The target is a bacterial Ner winged helix-turn-helix DNA-binding domain-containing protein, possibly just one domain of it: MDKCQVVDIPSDLEKKREWIKYMLKIQGLSLAALGRKHKTSRQVVSTALYKPSPRWEHEIATALGMKPSEIWPERYDEEYEISLRHKEAS

The starting binder is a nanobody: QVQLQESGGGLVQAGGSLRLSCAASGRTDGIYSMGWFRQAPGTEREFVAAINLLIDTTYYADSVKGRFTISIDKAKNTVYLQMNSLKPEDTAVYYCAAFSRGSGRRIIIYWGQGTQVTVSS

The two are predicted to dock like this:
Amino acid sequence: MDKCQVVDIPSDLEKKREWIKYMLKIQGLSLAALGRKHKTSRQVVSTALYKPSPRWEHEIATALGMKPSEIWPERYDEEYEISLRHKEAS
Amino acid sequence: QVQLQESGGGLVQAGGSLRLSCAASGRTDGIYSMGWFRQAPGTEREFVAAINLLIDTTYYADSVKGRFTISIDKAKNTVYLQMNSLKPEDTAVYYCAAFSRGSGRRIIIYWGQGTQVTVSS
């Protein structure tokens, strides 16, 4: 059996949302559990999956051992964002 | 590269206790979470308990809450699972897991070899 498993973050937004939920789940976590830890609802925490939410991006990323910019480069990396939007004026 | 060495499994009567240990060695500086999973024959591997070092929080499966306690000795990079009030349903191979930050945008999950826990009625 393999003693090691490498897990990459999907670039497709819907797959990335599912990846986040799955990676939390396999560590015994969830968006709801993070909400309880910070005395807020699952819905508030889940906002980060759909739109910029710096605080909850931080809490989710930290729980996964990453920086927010590594999970959501499109929200933080200006050059990455520009390359994704080929039609945007430079 | 991280190596995980489990110990402490064995045969115990229902109501008894066992303490599992898992020592991490190698490049451990990226490890942010360690925990335990278990797998009985014919079932999927299930989460038991974990500690996340970055948010200083422990988590337990509902089936073990109140009976199992996870702890860590950071100086030894060793996680422990104290299992009390054991039931036959706890019989499984227990695997240590370490979640580590990989290069780039990835997470690496390391697994131990497993240690058998058998709880007889």

Residues are numbered sequentially along each chain, without an antibody numbering scheme. All structures and binding effects here are computed, and none is measured.

The site has two parts. The target's N-terminal strand, around C4 to D8, pairs with the binder's CDR3. Beside it lies a surface of helices and loops, including target M23, I26 to L29, T62 to M66 and E70, which all three CDRs reach. Each variant is built on and compared with the template, the best design so far.

## Variant 1: L54N and T57A

With these CDR2 mutations, the modelled interaction gets stronger. Binder L54 rested on target G65, whereas asparagine packs on T62 and hydrogen-bonds to its backbone. A57 gives up a hydrogen bond to target K37, but binder I55 gains one through its backbone and also reaches target L29. The mutations cannot be credited separately, and both enter the template.

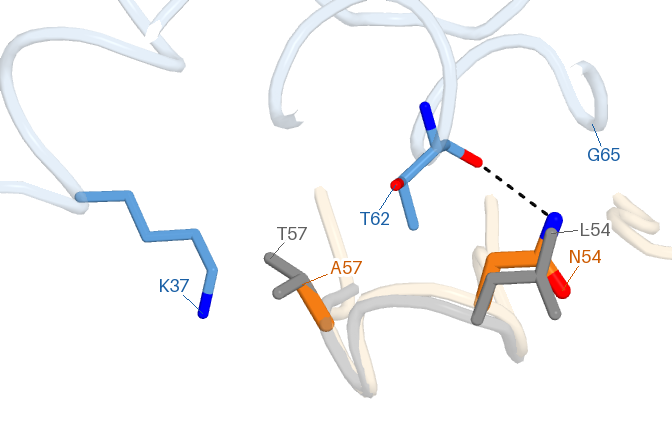
L54N and T57A near target K37, T62 and G65, with old side chains gray, new ones orange and target residues blue. Dashes in these pictures mark polar contacts in a single prediction; the discussion ignores those that don't recur across predictions.

## Variant 2: R105F

R105F, in CDR3, is predicted to diminish binding. Arginine lies against target I9, E70 and P73 and hydrogen-bonds to the E70 backbone. Phenylalanine keeps only the E70 packing, probably because its rigid ring lacks both the reach and a donor.

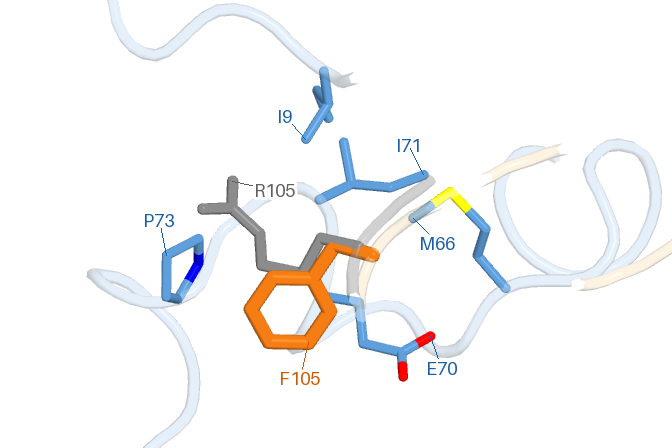
R105F with target I9, M66, E70, I71 and P73.

## Variant 3: R105N

The modelled interaction gets weaker with R105N. The new residue packs on target I9 and makes a backbone hydrogen bond with it, but loses E70 and P73. A short polar side chain apparently cannot span this patch.

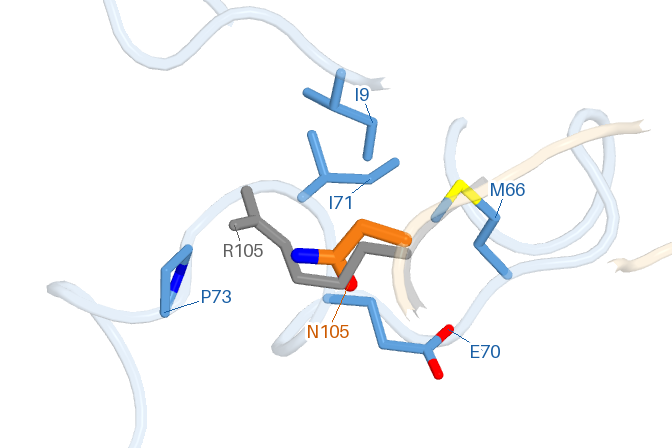
R105N with target I9, M66, E70, I71 and P73.

## Variant 4: R101M and I107T

This CDR3 pair is predicted to be damaging. Methionine forfeits the salt bridge from binder R101 to target E70 and only grazes the surface. Threonine keeps the backbone bond to target V7 and the M23 contact, but loses isoleucine's hydrophobic packing on W19, L64 and M66. Either loss could be responsible.

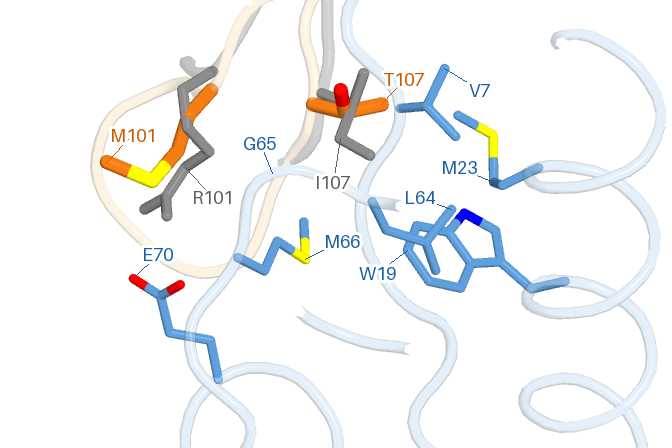
R101M and I107T with target V7, W19, M23, L64, G65, M66 and E70.

## Variant 5: N52L and R106N

Together, N52L and R106N are predicted to diminish binding. In CDR2, leucine trades a hydrogen bond to the target A63 backbone for packing on L29 and A63, while binder I55 loses both those contacts. In CDR3, asparagine reduces the salt bridge with target D8 to a neutral hydrogen bond. Their separate costs are unknown.

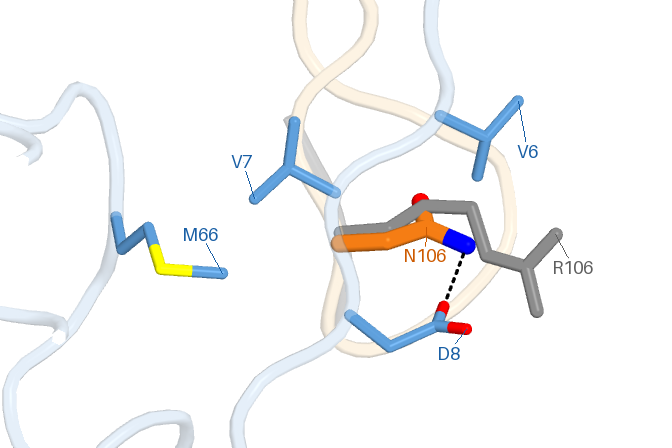
R106N with target V6, V7, D8 and M66.

## Variant 6: R105Y

With R105Y, the modelled interaction gets much weaker. Tyrosine retains the packing on target E70, but loses I9, P73 and the hydrogen bond. The contacts do not explain why it fares worse than phenylalanine.

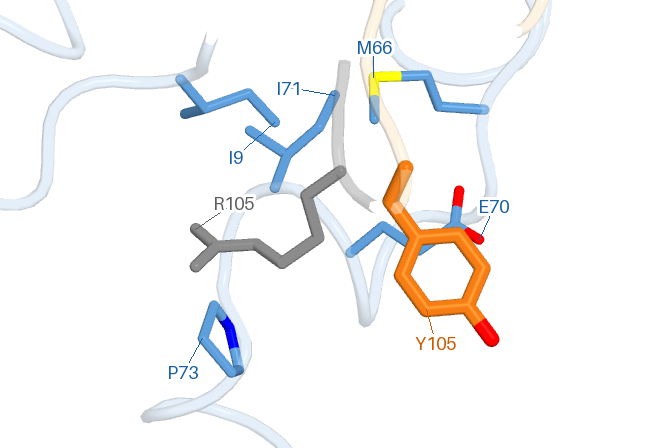
R105Y with target I9, M66, E70, I71 and P73.

## Variant 7: R106Y and I109N

These CDR3 mutations are predicted to be damaging. Tyrosine still covers target V6 and D8 but cannot form arginine's salt bridge. Asparagine keeps the backbone bond to target Q5 while losing isoleucine's packing on V7. Backbone pairing survives, so the cost plausibly lies in one or both side chains.

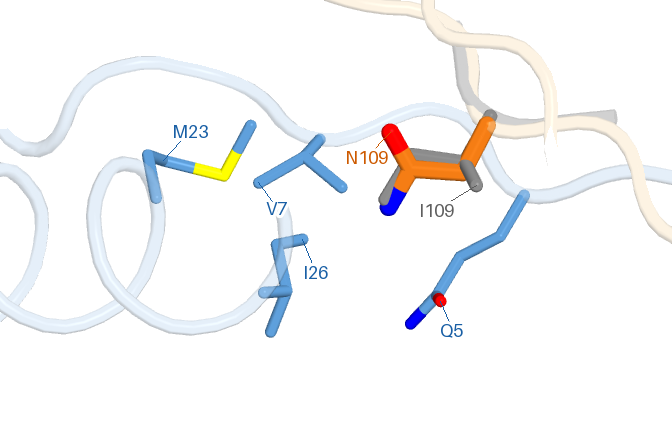
I109N with target Q5, V7, M23 and I26.

## Variant 8: Y110M

Y110M is predicted to be tolerated, with no clear gain. Methionine, near the end of CDR3, packs on target C4 as tyrosine did and adds K3. The ring seems dispensable, though the template keeps it.

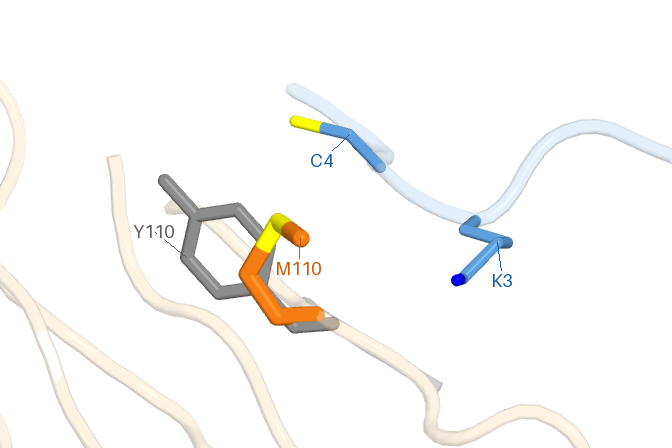
Y110M with target K3 and C4.

## Variant 9: Y32F

Y32F, in CDR1, is predicted to boost binding. Removing the hydroxyl costs hydrogen bonds to target Q27 and the L64 backbone, and the ring now lies on A63, L64 and G65. Binder S33 and N52 take up hydrogen bonding to Q27, which suggests that they serve its amide better than tyrosine did. F32 joins the template.

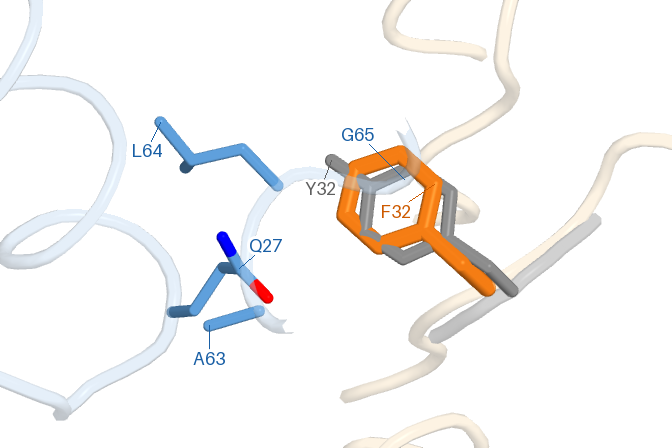
Y32F with target Q27, A63, L64 and G65.

## Variant 10: I108Q

I108Q leaves the modelled interaction essentially unchanged. This CDR3 isoleucine only brushes target C4, Q5 and V6, and glutamine settles against C4. The side chain appears peripheral, and the template stays as it is.

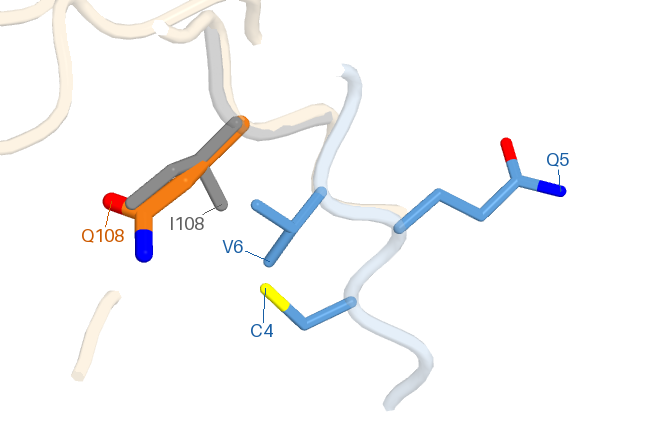
I108Q with target C4, Q5 and V6.

## Variant 11: S33L and R101Y

This combination is predicted to be severely damaging. Leucine cannot supply serine's hydrogen bond to target Q27, and tyrosine lacks the charge that pairs with target E70. The complex cannot be modelled reliably, so the new contacts are unknown.

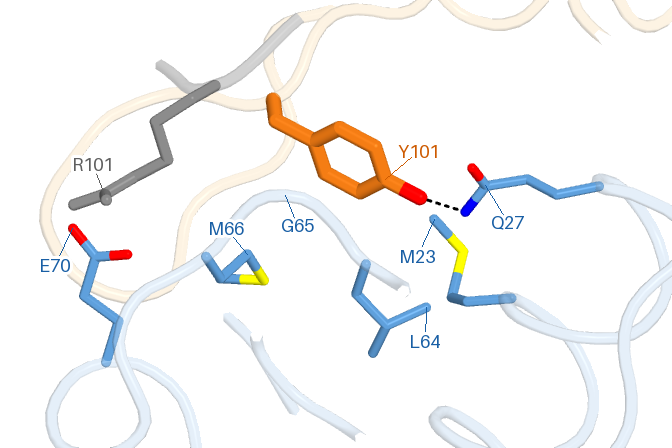
R101Y with target M23, Q27, L64, G65, M66 and E70.

## Variant 12: F32L and Y110H

The modelled interaction gets far weaker with F32L and Y110H. The replaced rings packed on target A63 to G65 and on C4, respectively. No dependable binding arrangement emerges to show which mutation is at fault.

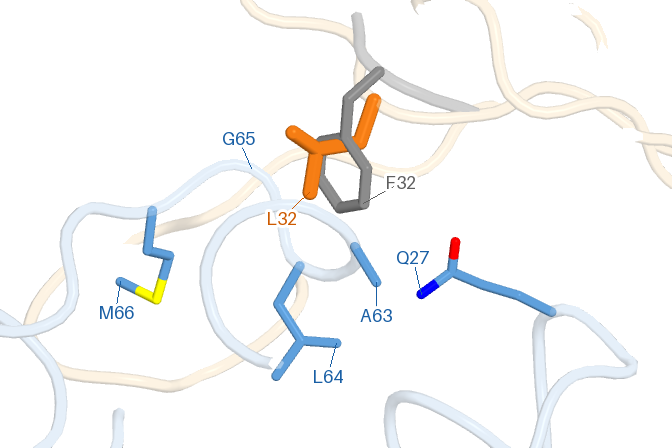
F32L, laid onto the earlier design's pose, with target Q27, A63, L64, G65 and M66.

## Variant 13: F32L and Y110Q

Pairing F32L with Y110Q is predicted to diminish binding sharply. Again the binder's placement is uncertain. Suspicion falls on the shared leucine, whose branched shape may fit target A63 to G65 poorly, although both variants also put a polar residue at binder position 110.

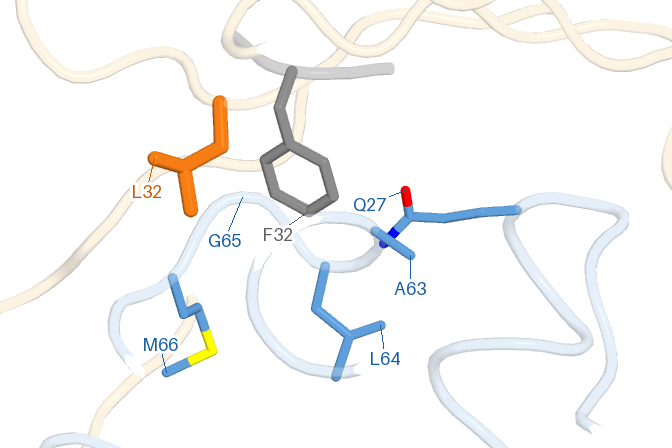
F32L with target Q27, A63, L64, G65 and M66.

## Variant 14: F32S and S33T

These CDR1 mutations make the modelled interaction weaker. Serine hardly reaches the surface that the ring covered. Threonine preserves the hydrogen bond to target Q27, but binder N52 loses its own. Lost packing is a plausible cost, yet this variant fares better than the leucine pairs, so ring loss alone cannot explain those.

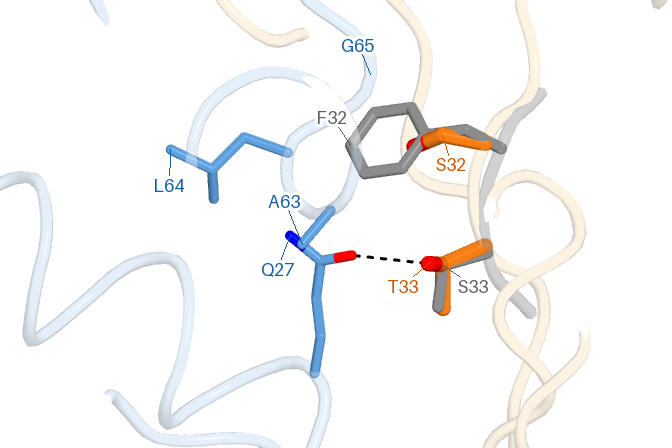
F32S and S33T with target Q27, A63, L64 and G65.

## Variant 15: R101Y

On its own, R101Y is predicted to be damaging. Tyrosine keeps the packing on target M66 and hydrogen-bonds to E70, but apparently cannot make up for the salt bridge. The loss is milder than in variant 11, which implicates S33L in that larger drop.

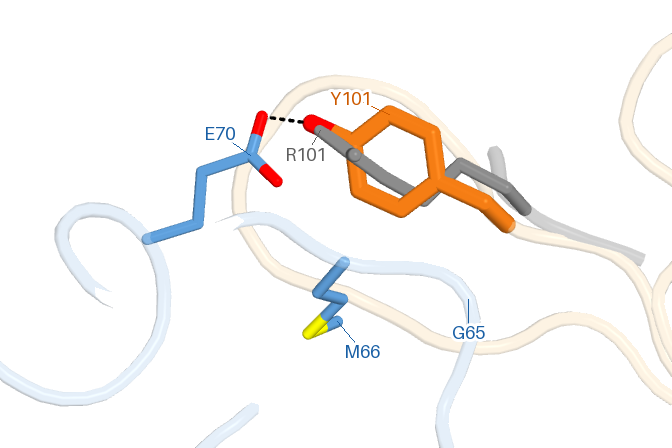
R101Y with target G65, M66 and E70.

## Variant 16: F99Y

F99Y, in CDR3, is predicted to diminish binding. The ring still packs on target I26 and Q27, and tyrosine adds a hydrogen bond to the I26 backbone. The contacts do not account for the loss, though stripping water from the hydroxyl may cost more than the bond returns.

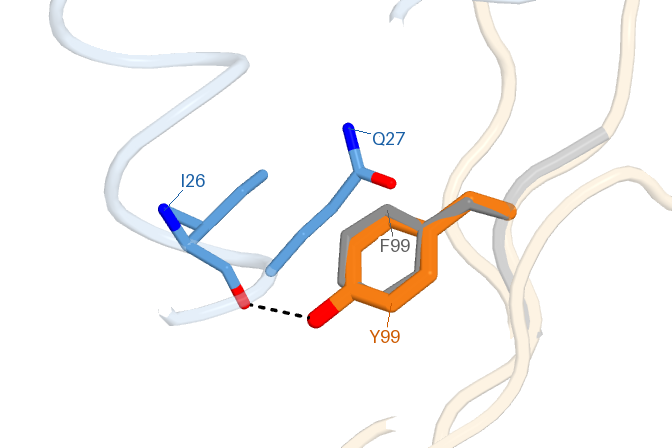
F99Y with target I26 and Q27.

## Variant 17: Y59S

Y59S, in CDR2, is predicted to be advantageous. Tyrosine lay across target G28 and L29. Serine gives up L29 but hydrogen-bonds to the G28 backbone, and binder A50 now meets target Q27. The smaller residue may let this face sit closer to the loop. S59 is carried forward.

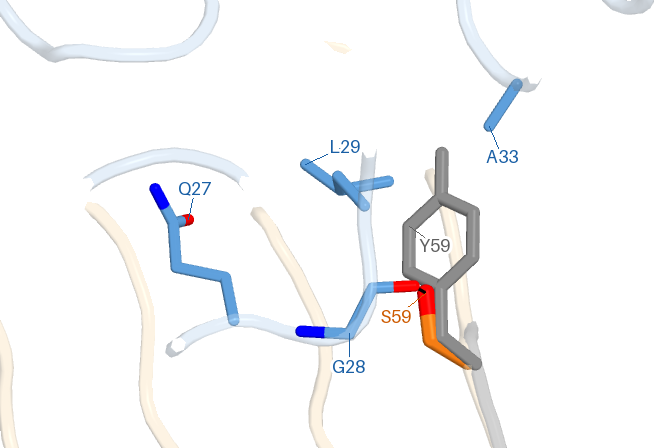
Y59S with target Q27, G28, L29 and A33.

## Variant 18: N52F

N52F is predicted to be tolerated without improving binding. Phenylalanine exchanges hydrogen bonds to target Q27 and A63 for packing on Q27 and L29. Nearby, binder F99 gains target M23, while binder S33, F37 and A50 lose packing. The changes seem to cancel, and N52 stays.

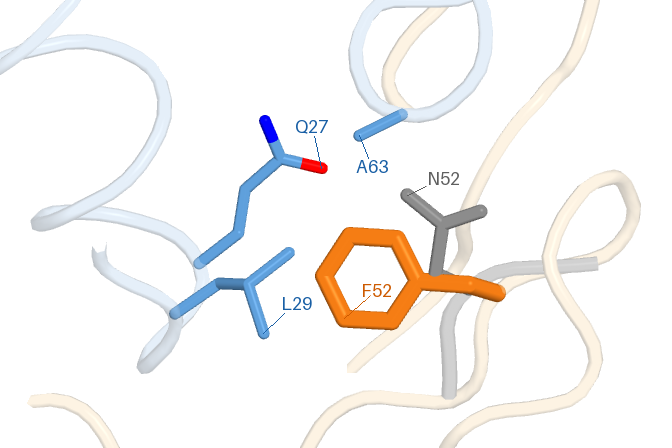
N52F with target Q27, L29 and A63.

## The resulting design

The best design is variant 17, carrying Y32F, L54N, T57A and Y59S. Its interface is modelled with confidence, and it is predicted to bind far better than the starting nanobody.

Its sequence is: QVQLQESGGGLVQAGGSLRLSCAASGRTDGIFSMGWFRQAPGTEREFVAAINLNIDATSYADSVKGRFTISIDKAKNTVYLQMNSLKPEDTAVYYCAAFSRGSGRRIIIYWGQGTQVTVSS

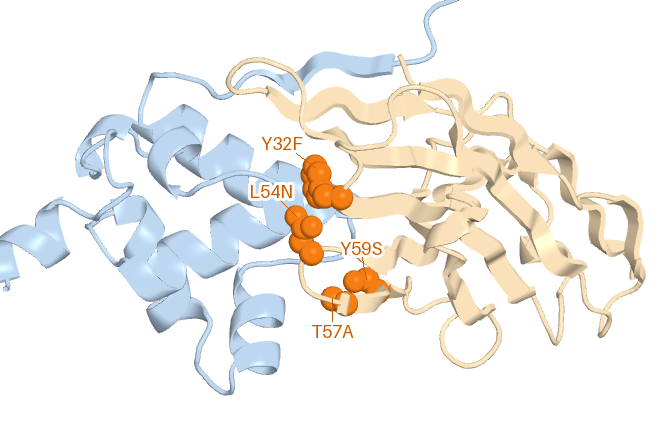
The final complex, with the target pale blue, the binder pale orange and side chains that differ from the start as orange spheres.

## What this target wants

The predictions favor a CDR3 that pairs with the target's N-terminal strand and retains its arginines: binder R101 for the charge of target E70, and R105 for the E70 backbone and P73. Binder R106, facing target D8, and the hydrophobic I107 and I109 also look worth keeping, though they were changed only in pairs.

On the adjoining surface, the models prefer phenylalanine at binder positions 32 and 99, against target A63 to G65 and I26 to Q27, respectively. Small polar residues suit the rim: binder S33 at target Q27, S59 at the G28 backbone and, alongside A57, N54 at the T62 backbone. Binder positions 52, 108 and 110 allow some substitution.

The predictions argue against neutralizing the arginines, making the isoleucines at 107 and 109 polar, adding hydroxyls to the two phenylalanines and, less certainly, placing leucine at 32 or 33.